Redesigning a minibinder for a demethylmenaquinone methyltransferase

The target is a demethylmenaquinone methyltransferase from Clostridiaceae, or possibly one domain of it.

Target sequence: MNNREFFNDLAYKWDNMCHHDDNKIRRIIDLSNVKENSKILDIGTGTGILISYLLEKSPKEIVAVDISENMIEVAKRKYEDQNVKFVVSDIMEFDEENFDYIFIYSAYPHFGDKEKLFNHLAKLLNKSGKVIIAHSQSRAEINHVHSKAEEVKEDILLSAEENIKIINKYLNVDKSIDDSEIYYISAIL

The starting minibinder, 66 residues long: SEEEEEELEREMDDFFEELAEAMKKGDSKALKKLKEEIESIFEKVSKSPKLKDKFPSRLMYLKNSQ

Predicted structure:
């Protein structure tokens, strides 16, 4: 059994195991100031936890990407009557463009080469498009989990202040929150 | 009790430490064992107001680290 097989086998139980705080997700969406009629990319969508909240904003289109076929299968069933495009892909191999908003919700720390990631995402955005990196938990809670696993330092969620230095090489950070409730960074092309 | 929650948190931490190590090493036997254990750990932590949100965060982190 490899790592991909491990998570694919869990996909059908994922929503039961990975419940998210509704109020904190709504706060994140509000902070993003996502506009109606926007083209939105949801990276690392999983079983589509963020999609229902994005749909409330009346987007033009949502494209949801995850590397797990089984995660996408579950997400498709949840949103089968909705206008959402699901793609099984590595984000670094994904080349659809003209997004107004790109969300990385609860997925960011696992991207190994942050600079390659932001360089790539900048190419996918419309002019003045926005990338949102967010978690509905504090950085301290996330890093506590990682420190117990004898982690590599690159797997740690950096402070918003440190991440801003990386992101600002490719985009323009306009808002950040790194508090006891959430982690949020947004950056405009 | 507070002592029971602290012990359960340590049990959860130990599980995710083993899982992260097994994934880093590509240890197929360890991954199979941990897959069989994950539902039991989840059932225990899901009853704790303190821990129920921590389990999914840690699991999502590892998934996204792949």
């Amino acid at each position: 059994m490899n790592n991909r097989e491990f998570f694919n086998d869990l996909a059908y139980k994922w929503d039961n195991m990975c419940h998210h705080d509704d109020n904190k997700i709504r706060r994140i969406i509000d902070l993003s100031n996502v506009k109606e009629n926007s083209k939105i990319l949801d990276i690392g969508t999983g079983t589509g936890i963020l999609i229902s909240y994005l749909l409330e904003k009346s987007p033009k289109e949502i494209v949801a990407v995850d590397i797990s076929e089984n995660m996408i299968e579950v997400a498709k069933r949840k949103y089968e009557d909705q206008n959402v495009k699901f793609v099984v892909s590595d984000i670094m191999e994904f080349d659809e463009e003209n997004f107004d908003y790109i969300f990385i919700y609860s997925a960011y720390p696992h991207f190994g080469d942050k600079e390659k990631l932001f360089n790539h995402l900048a190419k996918l955005l419309n002019k003045s498009g926005k990338v949102i990196i967010a978690h509905s938990q504090s950085r301290a809670e996330i890093n506590h989990v990682h420190s117990k696993a004898e982690e590599v330092k690159e797997d740690i969620l950096l402070s918003a202040e440190e991440n801003i230095k990386i992101i600002n090489k490719y985009l323009n950070v306009d808002k950040s929150i790194d508090d006891s409730e959430i982690y949020y960074i947004s950056a405009i092309l | 009790s507070e002592e029971e929650e602290e012990e359960l948190e340590r049990e959860m931490d130990d599980f995710f430490e083993e899982l992260a190590e097994a994934m880093k090493k590509g240890d197929s036997k360890a991954l199979k064992k941990l897959k069989e254990e994950i539902e039991s750990i989840f059932e225990k932590v899901s009853k704790s107001p303190k821990l129920k949100d921590k389990f999914p965060s840690r699991l999502m982190y590892l998934k996204n680290s792949q």

The site on the target includes an N-terminal helical stretch carrying F6, F7, L10, W14 and M17, followed by a loop from C18 to H20. It also takes in D66, M71, S106 and H110, and a mostly helical region from Q137 to D155.

All the structures and outcomes here are computed, and none has been tested in the lab. The starting design, which cannot be placed on the target with confidence, is the first lead. Each candidate makes one or more swaps in the current lead and is compared with it.

1. The first candidate combines F42Y in the binder's helix 2 with N64Y in helix 3. Neither old residue has contacts we can trust. Predicted binding is about the same, so the starting design stays. Y42 lies against target N16 and M17 and hydrogen bonds to the backbone of N16, while Y64 meets target H110, but these contacts bring no clear advantage.

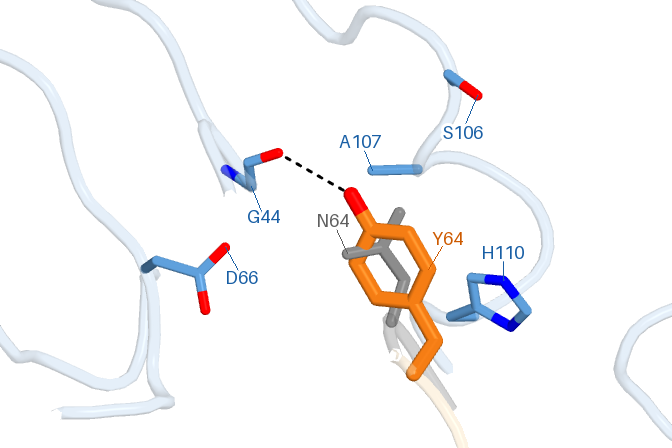
N64Y, with the old side chain in gray, the new one in orange, and target G44, D66, S106, A107 and H110 in blue. These views use one predicted model apiece and draw its polar contacts as dashes; the text goes by what most predictions agree on, which may be fewer bonds.

2. L19Y, E39L and L59V change one residue in each helix, again with no reliable contacts to start from. The candidate underperforms in silico and is dropped. It has no settled position on the target either, so the structure offers no explanation.

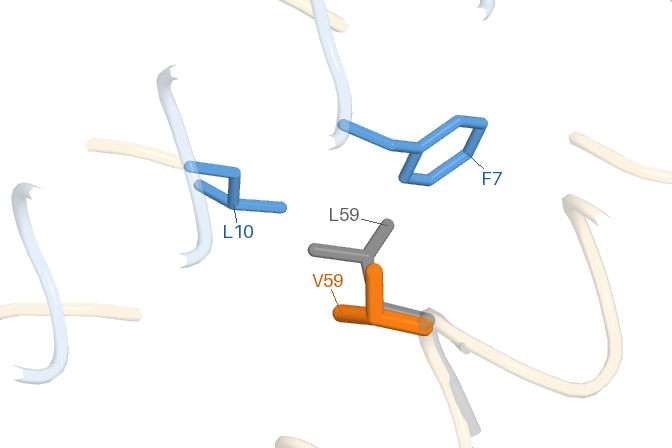
L59V near target F7 and L10, with the old binder laid onto the new pose.

3. M23H replaces a helix 1 methionine whose partners are undefined in the starting design. The swap is predicted to impair binding and is not kept. The binder's placement stays uncertain, which leaves the cause open.

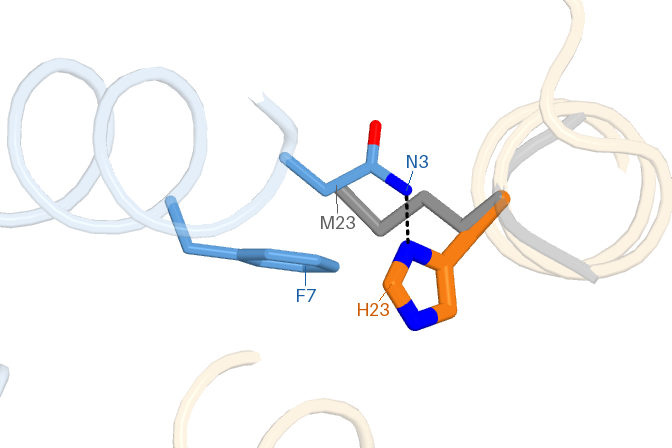
M23H near target N3 and F7, with the old binder superimposed on the new pose.

4. K63Y replaces a helix 3 lysine, also without dependable contacts. This swap is predicted to improve binding, and the candidate becomes the current lead. The binder now has a defined position, with Y63 among target F7, W14 and M71 and hydrogen bonded to target D66. Tyrosine probably suits this pocket because it offers a ring to the hydrophobic walls and a hydroxyl to the aspartate.

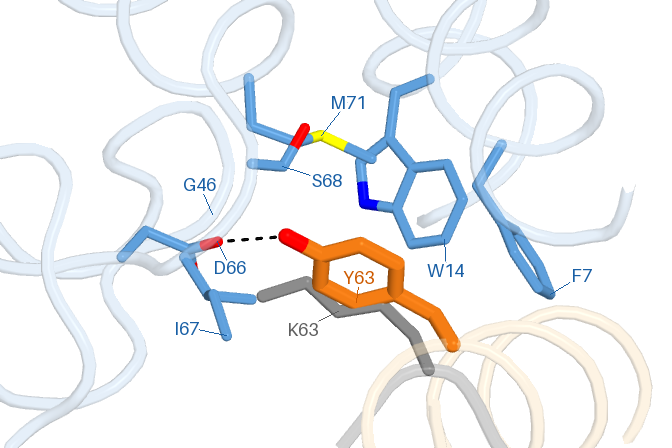
K63Y with target F7, W14, D66, S68 and M71.

5. F42Y comes paired with P56T in helix 3. In the current lead, F42 rests on target N16 and M17, and P56 on target C18. The modelled interaction gets stronger, and both swaps are kept. Each new residue retains those contacts and adds a hydrogen bond to the target backbone, Y42 at N16 and T56 at H19. Nearby, binder K52 and F55 reach target H19 and M17 respectively, while some other contacts fall away. The new bonds may help anchor the binder, though the two swaps cannot be judged separately.

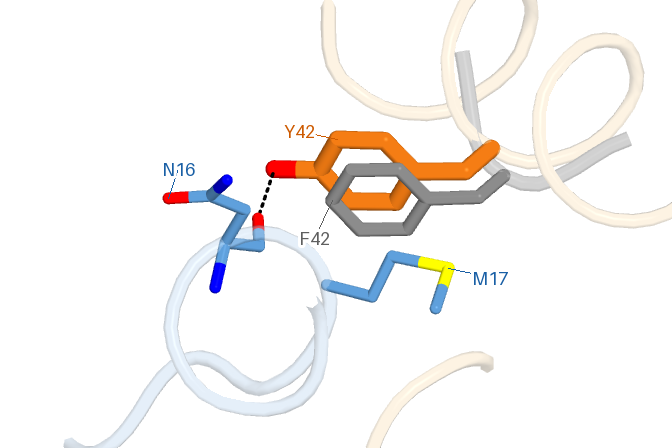
F42Y beside target N16 and M17.

6. Next come K35L in helix 2, and S57I and M60E in helix 3. K35 touches target M1 and F6 and forms a salt bridge with D9, S57 hydrogen bonds to target Q137, and M60 lies against target W14, C18 and H20. The candidate is predicted to bind more tightly and takes the lead. L35 gives up the salt bridge but adds target L10, I57 covers target Q137, E141, I142 and V145, and E60 hydrogen bonds to target H20 and S106. Binder E9 and D13 also form salt bridges with target K148. Broader hydrophobic contact and the new polar pairs could both contribute.

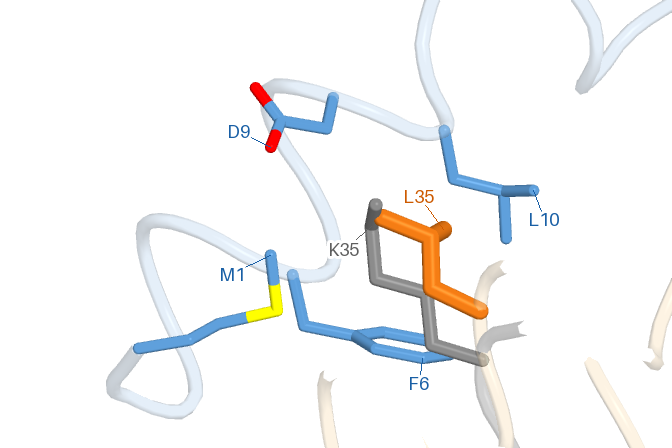
K35L with target M1, F6, D9 and L10.

7. D53Q and N64F both fall in helix 3, where D53 sits close to the similarly charged target E141 and N64 touches target H110. The pair outperforms the current lead in silico and is carried forward. Q53 hydrogen bonds to target E141 and meets Q137, while F64 spans target A107 and H110. Relief of charge repulsion is a plausible reason, as is the ring's wider reach, and this candidate cannot tell them apart.

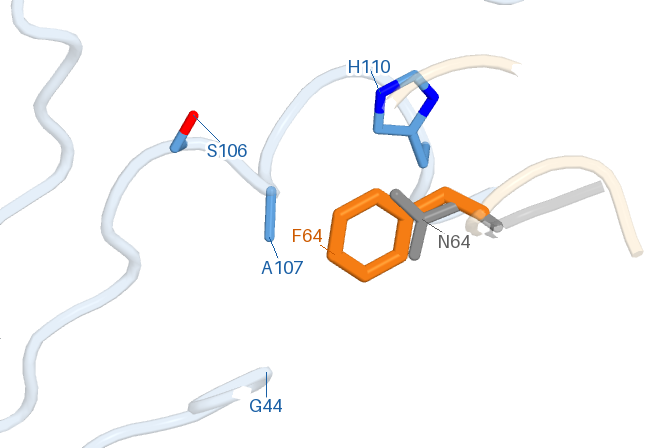
N64F with target G44, S106, A107 and H110.

8. M23H is tried in the new lead, where M23 nestles against target N3, F6 and F7 and its backbone hydrogen bonds to N3. The swap is predicted to be severely damaging and is discarded. H23 keeps those partners and even adds a hydrogen bond to target N3, which gains contact with binder L31 and loses packing with binder Q66. The contacts do not explain so large a drop. Perhaps a rigid, polar ring suits the two phenylalanines less well than flexible methionine does.

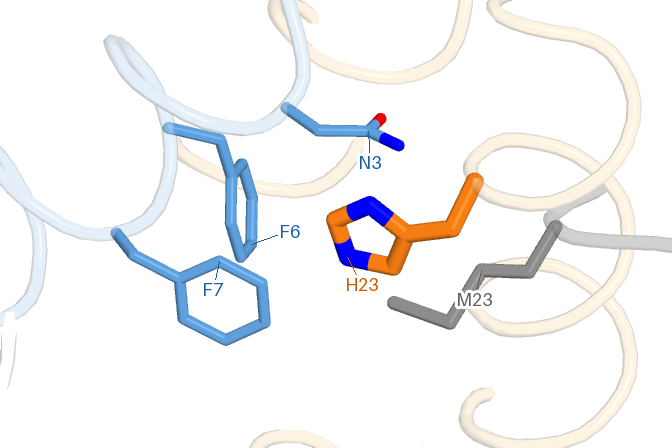
M23H beside target N3, F6 and F7.

9. T56F replaces the threonine that touches target C18 and H20 and hydrogen bonds to the backbone of H19. The modelled interaction gets much weaker, so T56 stays. F56 still meets target C18 and H20, but its side chain cannot make the hydrogen bond. That loss, together with a bulky ring so close to the loop, is the likely cost.

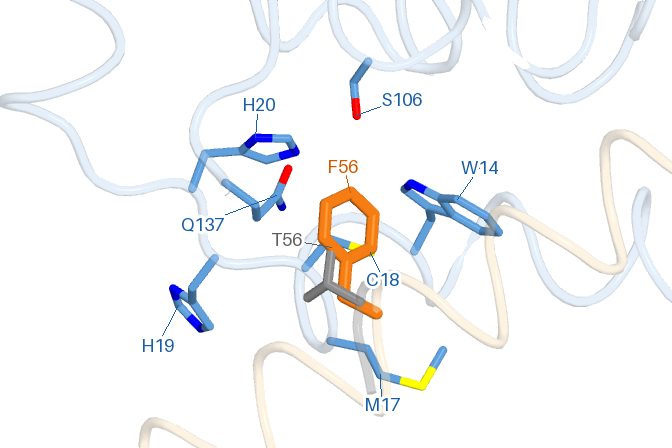
T56F with target W14, C18, H19 and H20.

10. M23F is combined with K52Y and K54T in helix 3. M23 contacts target N3, F6 and F7, K52 touches target H19, and K54 touches target V145. The candidate is predicted to bind far more weakly and is set aside. F23 and T54 keep the old partners, and Y52 extends to target M17 and C18, hydrogen bonding to the M17 backbone. Binder E60, however, loses its bond to target H20. The larger rings may shift the fit, but no single swap can be blamed.

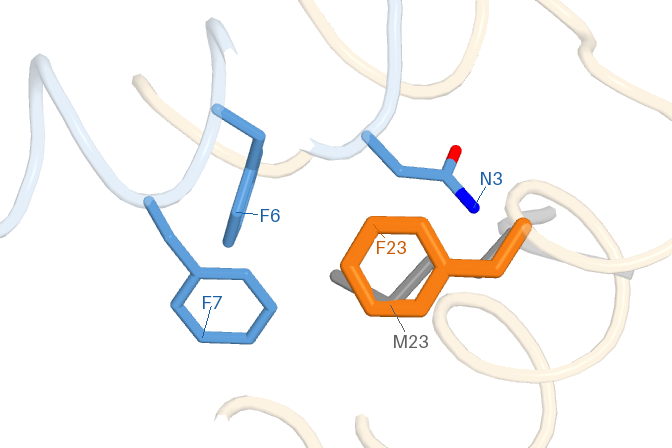
M23F beside target N3, F6 and F7.

11. L19Y, E39W and Y61G span all three helices. L19 touches target F6, E39 forms a salt bridge with target K13, and Y61 lies across target H110, H146, A149 and V152. Together the swaps are predicted to impair binding, and none is kept. Y19 adds a hydrogen bond to target N3, W39 moves to target N16 and M17, and G61 only grazes the surface. Binder M23 also loses contact with target F6 and F7 and its backbone bond to N3. The lost packing and salt bridge probably outweigh the gains.

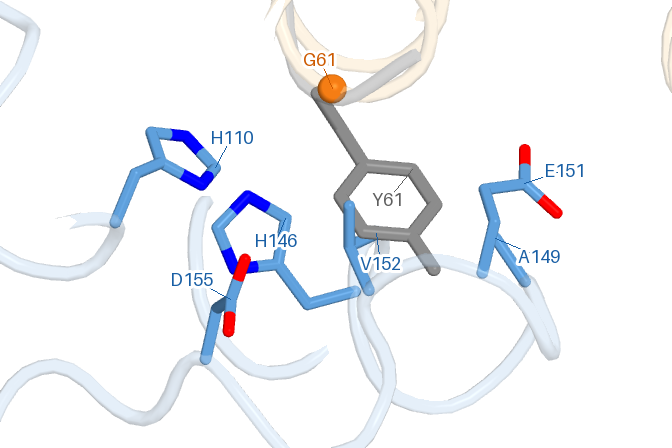
Y61G with target H110, H146, A149, V152 and D155.

12. This candidate carries M23I, I57K and E60N. M23 sits by target N3, F6 and F7, I57 covers the patch around target I142 and V145, and E60 touches target W14 while bonding to H20 and S106. It underperforms badly in silico, and the current lead stands. The binder can no longer be placed reliably, so there are no new contacts to read. A charge on the partly hydrophobic patch facing position 57 is one possible cause, but either of the other swaps could matter too.

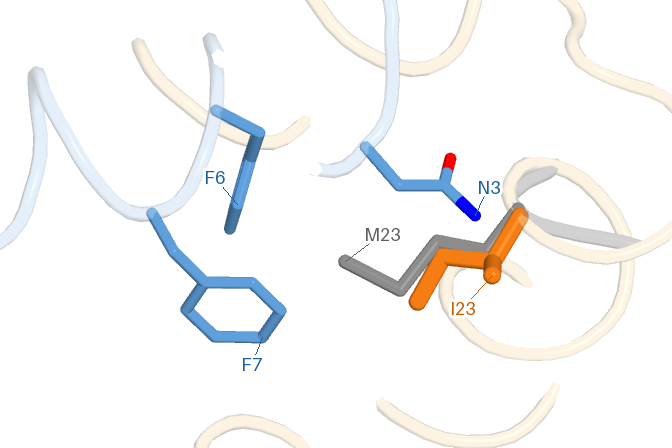
M23I near target N3, F6 and F7, with the variant laid onto the earlier design's pose.

13. L35E, T56A and F64N are tried together. L35 contacts target M1, F6, D9 and L10, T56 engages the target loop from C18 to H20, and F64 covers target A107 and H110. The modelled interaction gets weaker, and the swaps are dropped. E35 loses target L10 and puts a negative charge beside D9, A56 keeps only target C18, and N64 keeps only target H110. Repulsion, a missing hydrogen bond and thinner packing may each play a part.

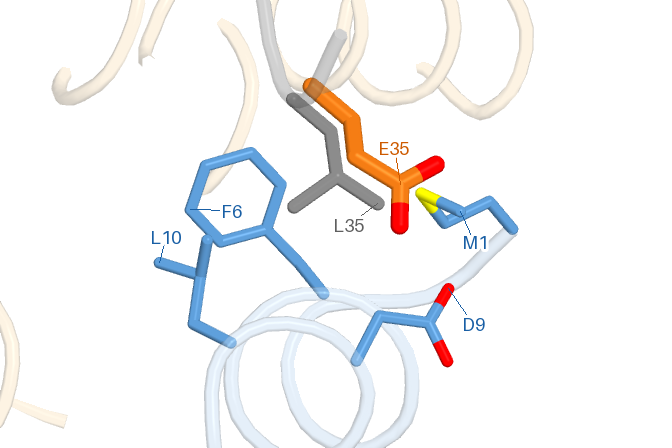
L35E with target M1, F6, D9 and L10.

14. Y63R replaces the tyrosine that sits among target F7, W14, S68 and M71 and bonds to D66. The swap is predicted to be damaging, so Y63 stays. R63 touches target W14, G46 and M71 and hydrogen bonds to the backbone of G44, but it loses F7 and forms no salt bridge with D66. Binder Q66 also lets go of target N3. Since the lysine it replaced also fares worse than tyrosine, this pocket seems to prefer the aromatic ring to a long, positive side chain.

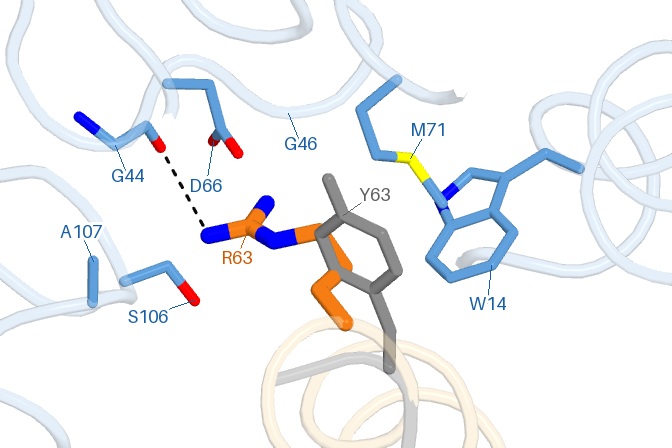
Y63R with target W14, G44, G46, D66 and M71.

15. R58A shortens a helix 3 arginine that leans on target V145. The swap is predicted to be advantageous and joins the current lead. A58 hardly reaches target V145, binder E9 loses its salt bridge with target K148, and binder K54 now sits near that same positive charge. These contacts do not account for the gain. Alanine may favor the helix or ease crowding.

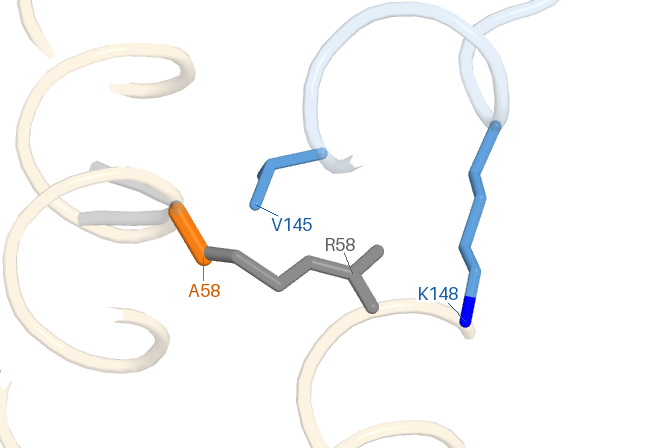
R58A near target V145 and K148.

16. D14A in helix 1 is paired with S28G in helix 2. D14 has no consistent partner on the target, while S28 touches target M1 and hydrogen bonds to its backbone. The swaps are predicted to be tolerated, with no clear gain, and the current lead is unchanged. A14 also lacks a steady contact, and G28 merely brushes target M1, which suggests that this hydrogen bond contributes little.

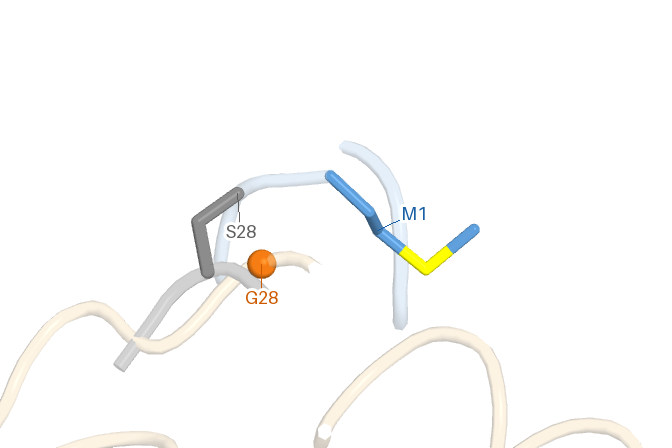
S28G beside target M1.

17. K54M replaces the lysine that touches target V145 and lies near the positive target K148. Predicted binding is essentially unchanged, and the swap is not adopted. M54 keeps the contact with target V145 without the like-charge pairing, and target K148 regains its salt bridge with binder E9 and packs against binder D13. The repulsion was probably minor, as it can be between flexible lysines.

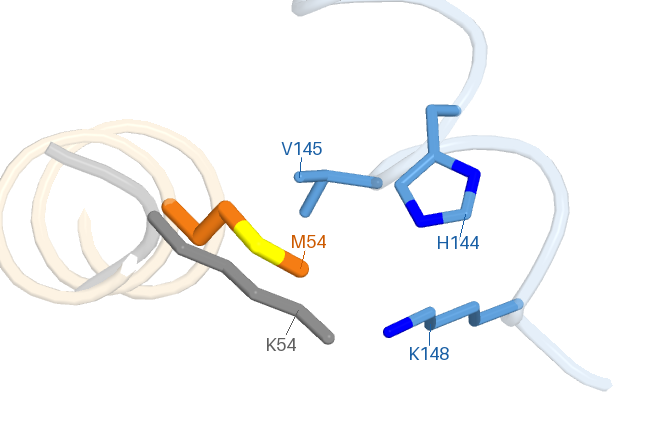
K54M with target H144, V145 and K148.

The best design overall is candidate 15, which carries K35L, F42Y, D53Q, P56T, S57I, R58A, M60E, K63Y and N64F. It far outperforms the starting design in silico, and its interface is predicted with confidence.

Final sequence: SEEEEEELEREMDDFFEELAEAMKKGDSKALKKLLEEIESIYEKVSKSPKLKQKFTIALEYLYFSQ

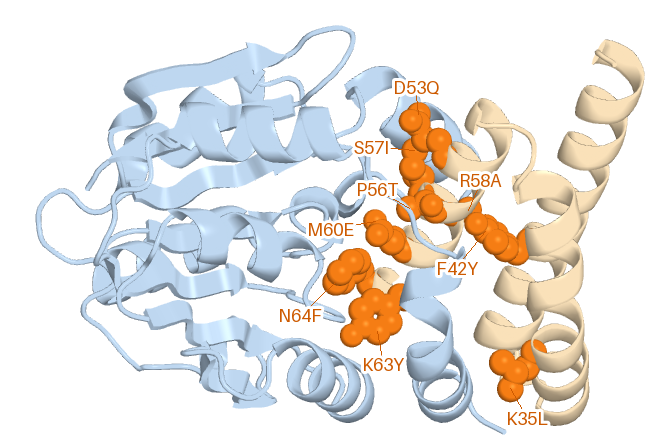
The whole final complex, with the target in pale blue, the binder in pale orange and the side chains that differ from the start as orange spheres.

The predictions favor a binder whose helix 3 carries much of the interface. Single swaps give the clearest evidence: tyrosine at 63 for the pocket formed by target F7, W14, M71 and D66, a small hydrogen-bonding threonine at 56 for the backbone of target H19, and alanine over arginine at 58. Grouped swaps lend weaker support to glutamine at 53 beside target E141, isoleucine at 57 against target I142 and V145, glutamate at 60 for target H20 and S106, and aromatic rings at 61 and 64 around target H110.

Along the target's N-terminal stretch, the predictions favor flexible methionine at binder position 23, against target F6 and F7. Leucine at 35 by target F6 and L10, and tyrosine at 42 by target N16 and M17, also belong to favored combinations. Binder positions 14, 28 and 54 appear more forgiving.

The swaps to avoid in the binder are histidine at 23, a bulky ring at 56 and a long, positive side chain at 63. With less certainty, the predictions also count against acids facing target D9 or E141, lysine at 57, phenylalanine or isoleucine at 23, and removing the ring at 61.